# Editing a minibinder against thiamin-phosphate pyrophosphorylase

The target was thiamin-phosphate pyrophosphorylase from Burkholderiaceae.

Target sequence: MRLPKRYLITPDPSDADPPALFLEQLKRTLDSGIELVQLRSKKLNAIHYMRLAEKAMDLCQQHHALLLLNAHAPRSARHNVDGLHLDSQSLMACDERPLPTTKLVAASCHTMAELEKAQSIGADFVTLSPVLRTASHPDVEPLGWDGFLALASRATLPVYALGGLPADALPHAERHGAYGIAGIRCFWKS

Starting binder, a 94-residue minibinder: SDDDDDNGPLLAAFLAMTPAEKFREVRRQARDVIDDLEELMQARRDSGRPPTPAMRRLYRDLLRFQADVERKGHATRGDYRRVRRLFRRLVRLA

Predicted complex (target, then binder):
Amino acid sequence: MRLPKRYLITPDPSDADPPALFLEQLKRTLDSGIELVQLRSKKLNAIHYMRLAEKAMDLCQQHHALLLLNAHAPRSARHNVDGLHLDSQSLMACDERPLPTTKLVAASCHTMAELEKAQSIGADFVTLSPVLRTASHPDVEPLGWDGFLALASRATLPVYALGGLPADALPHAERHGAYGIAGIRCFWKS
Amino acid sequence: SDDDDDNGPLLAAFLAMTPAEKFREVRRQARDVIDDLEELMQARRDSGRPPTPAMRRLYRDLLRFQADVERKGHATRGDYRRVRRLFRRLVRLA
């Protein structure tokens, strides 16, 4: 199967008020053509995460979209979805691929060491960030497109550009060695 | 009824597996549900509360299921449906 070019990372579902708004916004985002999604939460408890992941998977299946869970997800929830996205801490702690090859494994990368680690454990794709300065991490020095190209040109797997990108960045990202683009707000239909 | 869809993409993926893969998959899913339930029960104990009766019943059913699958050494469509139902019972705890 060919990986979609646009990779949505959701806002934290715990920020939605009312909570039901999250799934409405996810549906709108899927309606807009997004076909690859990470359900990302840092703070949901295990039961709430499992319930939400079940509902998110139903929506993704209806839209023929793939769903990955972030590393906060309970282990049993992984079996109902298409894959797992490792944050950099979880990536660097892995000794081997955490899921069978019938599932997707993605990883967050910021450095050559993390990129090499993702490749060594057999990840299917990575994000490489931050390309541009982001409000969420204003003190982090961005890679810039030249820094992104330098790292992405050495990758042996698909690299999604992430960090401060507008929704129309895909052609520019591809010219700098990206397979695709990832984002939160540039795709999310609130 | 819709919750028991036997022809969903997940079931189709399971049915396409070899017998050895099916056995490993059901065992892996059972272990993960058991581990997550053990974590939830431990969190309650840490807060000074015993596991609920529903948690204890689910745990017994999970351990029995795991033992049955291990004893017979293979996994069927019925075993896959059973571990999926046990997972849904975990999700409905609260």

All structures and binding effects described here were predicted by computer rather than measured.

## Helix 4 and the region around target H79 and N80

The first design made the binder edits L10P, E39D, R84M and V91M, with no appreciable change in predicted binding from the parent sequence, meaning the best design so far (here, the start). On helix 2, D39 formed a salt bridge with target R75, where E39 had made no lasting contact. On helix 4, M91 kept valine's contacts with target M50 and R51, while M84 still rested against target N80 but gave up arginine's hydrogen bond to it. P10, in helix 1, only grazed N80, which leucine had leaned on. Gains and losses may have cancelled, and none of the edits was kept.

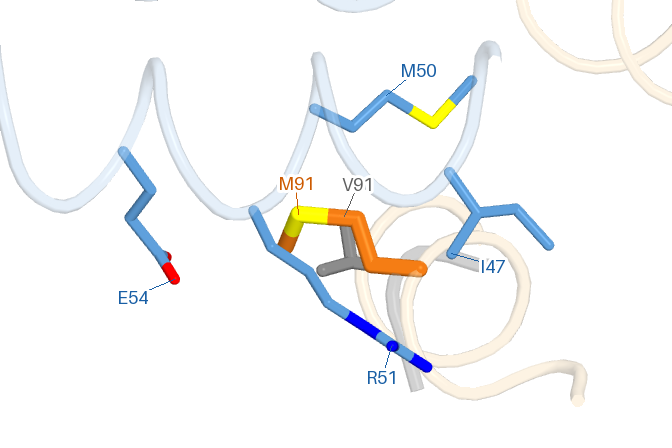
V91M beside target I47, M50, R51 and E54, with the old side chain gray, the new one orange and the target's residues blue. Dashes in these pictures mark polar contacts in a single prediction; the discussion ignores those that don't recur across predictions.

The predicted binding outcome for Q29L, compared with the parent sequence, was a wash. Glutamine and leucine both lay against target H79 from helix 2, so a greasier side chain apparently added little there. Binder E25 gained a hydrogen bond to H79 and binder E39 a salt bridge with target R75, with no net benefit. Q29 stayed.

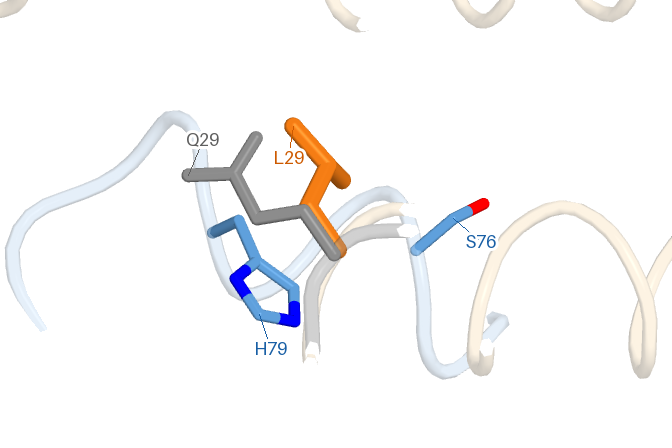
Q29L with target S76 and H79.

F87K reduced predicted binding relative to the parent sequence. The phenylalanine ring on helix 4 had covered target S76 and A77. Lysine still reached S76 and hydrogen-bonded to its backbone, but it lost A77, and binder R28, V33 and L93 also lost contacts, although a few others appeared. A broad, nonpolar ring probably fits over these small residues better than a flexible, charged chain. F87 was retained.

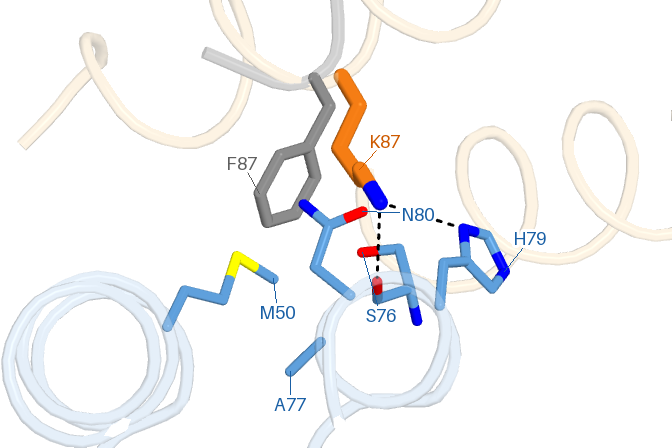
F87K with target M50, S76, A77, H79 and N80.

## Helix 2 and its nonpolar neighbours

Next came D32E, V33I, E39N and A94L together: a large regression in predicted binding from the parent sequence. The variant could not be placed reliably on the target, leaving only the old contacts to reason from. Binder D32 had fitted against target R75, S76 and H79, hydrogen-bonding to H79, and binder V33 had touched S76. E39 and the terminal A94 had contributed little. Enlarging both 32 and 33 may have crowded a close fit, but no single edit could be blamed. All four were discarded.

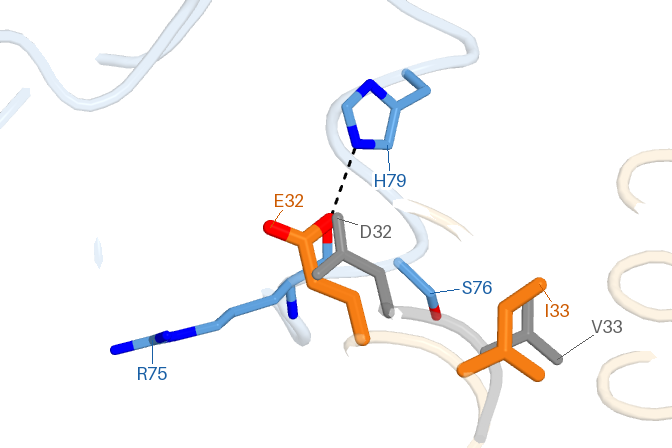
D32E and V33I with target R75, S76 and H79.

For R28L, the predicted outcome against the parent sequence was a gain. Both side chains rested against target H79 from helix 2, and the contacts did not explain the difference. Leucine may have helped by removing a positive charge near a histidine and arginines of the target, or by steadying the helix. R28L was carried forward.

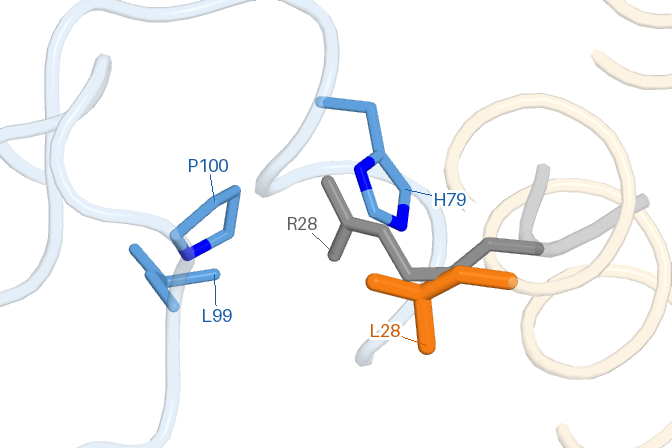
R28L with target H79, L99 and P100.

What V33S, L40A, V91E and R92K did to predicted binding, relative to the new parent sequence, was reduce it. On helix 2, the smaller S33 and A40 hardly reached target S76 and I47, which valine and leucine had contacted. On helix 4, E91 still touched target M50, but lost both the contact and the backbone hydrogen bond with R51 and brought a negative charge close to target E54. K92 lost arginine's already faint contact with R51, and a salt bridge from binder D32 to target R75 disappeared. Thinner nonpolar contact and charge repulsion were both plausible causes. The parent sequence stood.

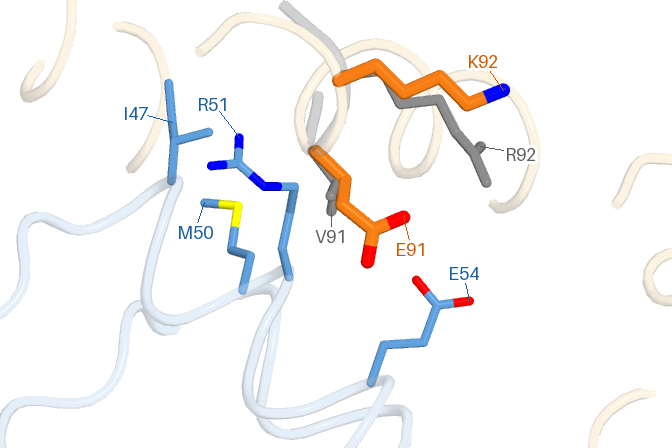
V91E and R92K with target I47, M50, R51 and E54.

The single edit D36P brought a large predicted regression from the parent sequence, and no dependable bound structure emerged. Binder D36, on helix 2, had touched target M50, P74 and R75 and hydrogen-bonded to the backbones of R75 and S76, as well as to the S76 side chain. A carboxylate suits such a site because it can accept several hydrogen bonds near the start of a helix, where backbone NH groups lack partners. Proline cannot supply that network and also tends to kink helices, so either effect could account for the loss. D36 stayed.

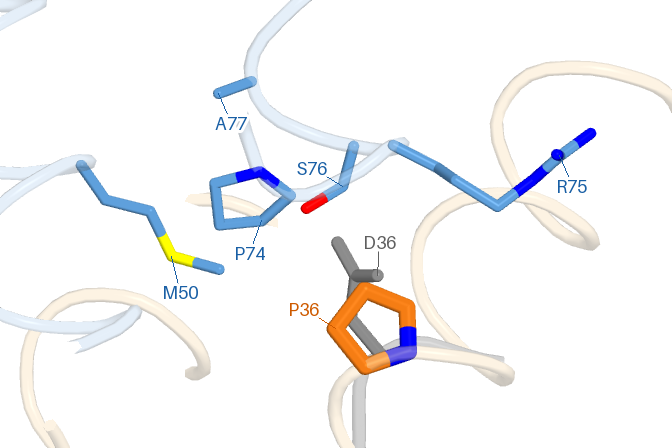
D36P laid onto the earlier design's pose, with target M50, P74, R75, S76 and A77.

## The patches around target M50 and H79

The predicted binding outcome for V91M alone, with the parent sequence as the comparison, was a gain. Methionine preserved valine's contacts with target M50 and R51, including the backbone hydrogen bond to R51, and extended to target E54. Binder F87 also came into contact with M50. A longer, uncharged side chain probably covered this patch more fully, without the repulsion that glutamate had faced. The same edit had been part of the neutral first design, where its companions or the different background may have masked it. V91M joined R28L in the parent sequence.

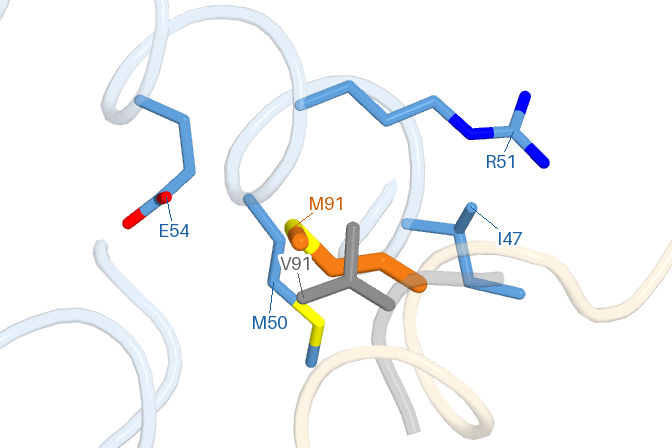
V91M with target I47, M50, R51 and E54.

Together, D32L, R84N, M91Q and L93Y greatly reduced predicted binding relative to the parent sequence, and the model found no trustworthy placement. Leucine could not reproduce the hydrogen bond from binder D32 to target H79, and glutamine made position 91 polar where it faced target M50. Binder R84 had hydrogen-bonded to target N80, and the backbone of binder L93, in the tail, to target R51. With both contact helices altered at once, the cause could not be isolated. Nothing was kept.

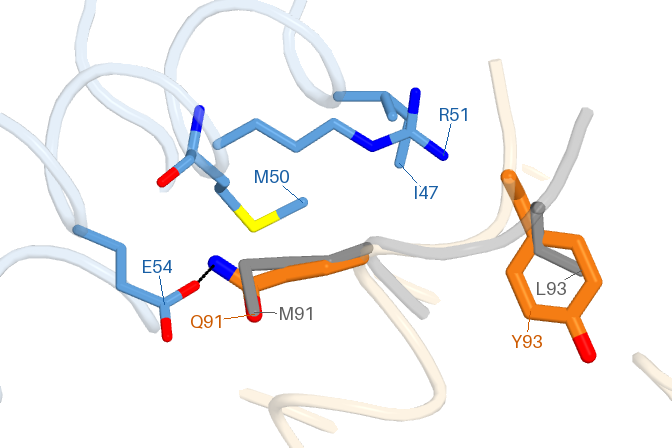
M91Q and L93Y with target I47, M50, R51 and E54.

Another design combined L28I, D32W, L90N and R92K: a steep predicted regression from the parent sequence, with the binding geometry left uncertain. Tryptophan put a bulky ring where the small D32 had met target R75, S76 and H79. Asparagine replaced a leucine on helix 4 that had rested against target M50. Either seemed more disruptive than the conservative edits at 28, beside target H79, and at the peripheral 92, though that was only an inference. The edits were dropped.

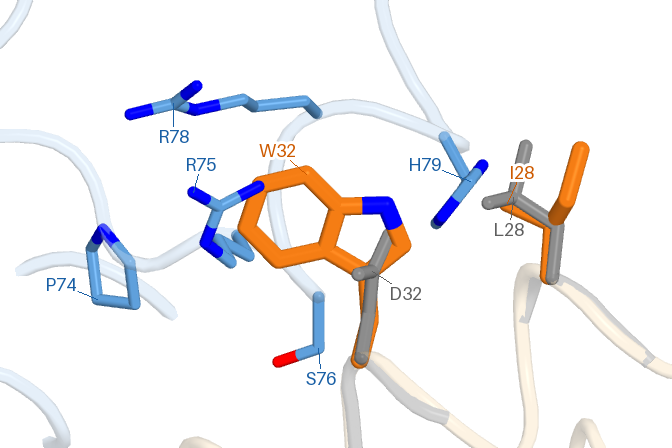
D32W and L28I laid onto the earlier design's pose, with target P74, R75, S76, R78 and H79.

For E25R, L28F, D32S and F87R, the predicted outcome against the parent sequence was a large loss, again without a credible complex. Binder E25 had only brushed target H79, while L28 and D32 had sat against it, and F87 had spanned target M50, S76 and A77. The edits removed two acids and added two arginines facing a surface that already carried arginines, which may have been repulsive. Losing the ring at 87 was another suspect, given the earlier result with lysine. The parent sequence was unchanged.

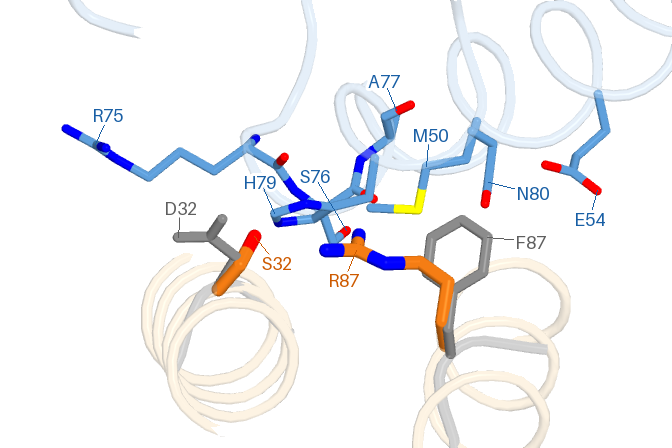
D32S and F87R laid onto the earlier design's pose, with target M50, E54, R75, S76, A77, H79 and N80.

## The polar contacts and the chain ends

The edits Q29R, D35G, E39D and R84M improved predicted binding relative to the parent sequence. Where Q29 had simply lain against target H79, R29 also hydrogen-bonded to the H79 backbone and to target N80. M84 lost arginine's bond to N80 and scarcely touched it, so N80 had in effect changed partners. Binder L28 lost its contact with H79.

Target R75 became more fully engaged as well. D35 had by now only skimmed it, whereas G35 accepted a backbone hydrogen bond from it. D39 formed a salt bridge to it that E39 had lacked, and the unedited D36 gained another. E39D and R84M had also appeared in the neutral first design, so the benefit may have depended on their companions, but none was tested alone. All four were carried forward.

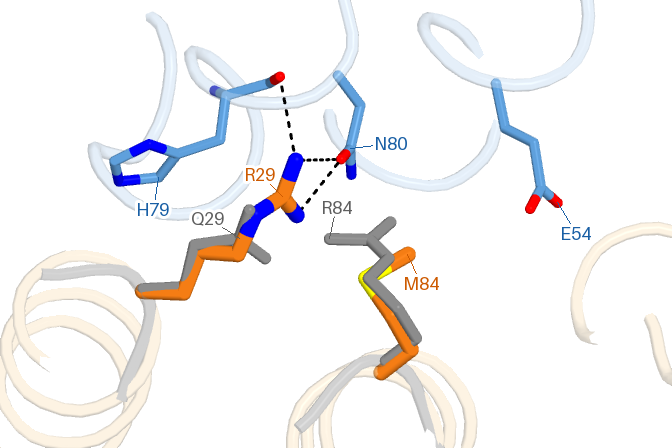
Q29R and R84M with target E54, H79 and N80.

Then came S1G: no real predicted change from the parent sequence. Serine, at the binder's N-terminus, had only a glancing contact with target E54, and glycine had no persistent one. There was probably little to lose, and S1 stayed.

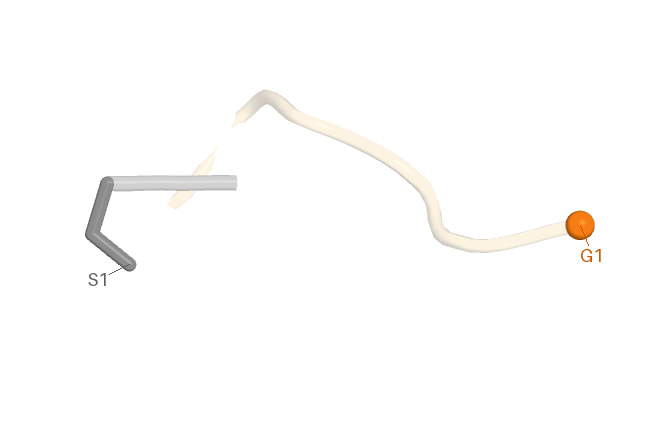
S1G, with the old binder laid onto the new pose and no target residue near enough to be drawn.

The predicted binding outcome for R92E, compared with the parent sequence, was a wash. At the end of helix 4, arginine and glutamate alike made only marginal contact with target R51. Reversing a charge near an arginine might look helpful, but this position apparently lay too far to the side to matter. R92 was kept.

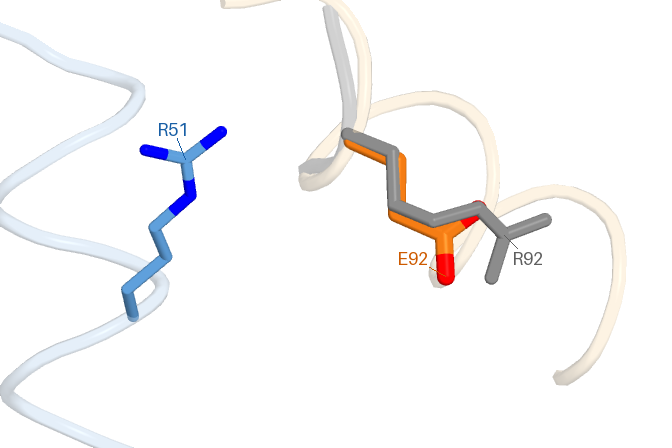
R92E with target R51.

What D32E, D36Y, R88L and L90M did to predicted binding, relative to the parent sequence, was reduce it sharply, leaving no reliable bound arrangement. Tyrosine replaced the compact carboxylate of binder D36, which had bonded to target R75 and S76, and glutamate lengthened position 32 beside target H79. On helix 4, leucine could not keep the salt bridge from R88 to target E54, and L90M altered a contact with target M50. D36Y was a natural suspect, although D32E had also appeared in an earlier large loss. None was adopted.

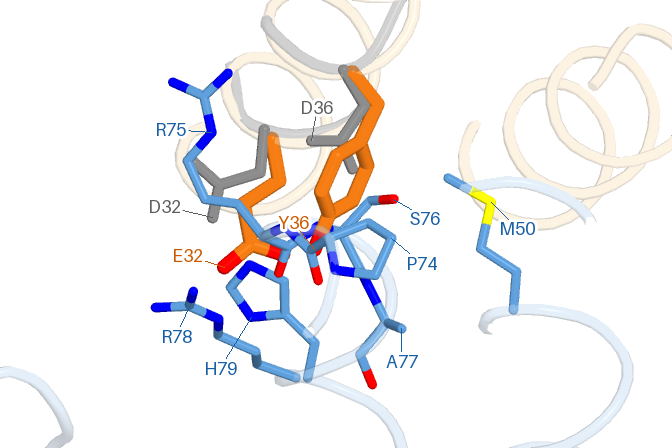
D36Y and D32E laid onto the earlier design's pose, with target M50, P74, R75, S76, A77, R78 and H79.

## The interface as a whole

The best design overall carried R28L, Q29R, D35G, E39D, R84M and V91M. It was predicted to bind far better than the start, with a confidently modelled interface.

Final sequence: SDDDDDNGPLLAAFLAMTPAEKFREVRLRARDVIGDLEDLMQARRDSGRPPTPAMRRLYRDLLRFQADVERKGHATRGDYRRVMRLFRRLMRLA

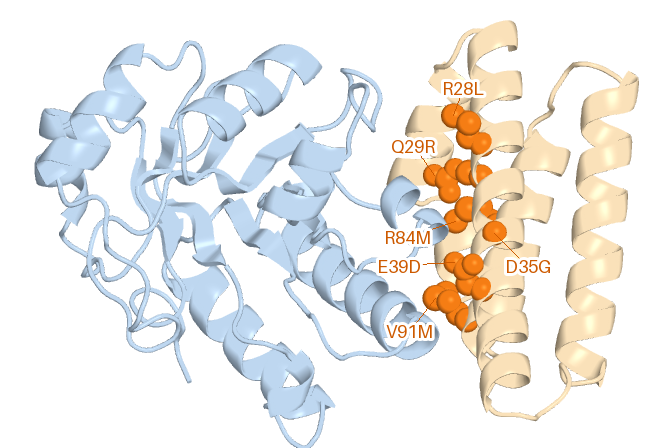
The final complex, with the target pale blue, the binder pale orange and the side chains that differ from the start as orange spheres.

On helix 2, the predictions favored small acidic side chains facing target R75, S76 and H79. Binder D36 was central, and proline there was enough to cause a large predicted loss. Every design that replaced D32 also fared far worse, even with glutamate, although each carried other edits. Around this core, leucine was preferred to arginine at 28. R29 reaching target H79 and N80, and G35 and D39 engaging R75, were favored as a group with M84.

On helix 4, the predictions favored nonpolar cover for target M50, R51 and A77: an aromatic ring at 87, methionine at 91 and, less directly supported, leucine at 90. Binder R88 complemented target E54, while V33 and L40 on helix 2 supplied contacts with target S76 and I47. Positions 1 and 92 were indifferent to the edits tried there alone.

The clearest things to avoid were proline at 36 and lysine at 87. On the weaker evidence of combined edits, the predictions also disfavored replacing D32, adding bulk at 36, shrinking 33 and 40, putting polar residues at 90 and 91, and placing an acid next to target E54.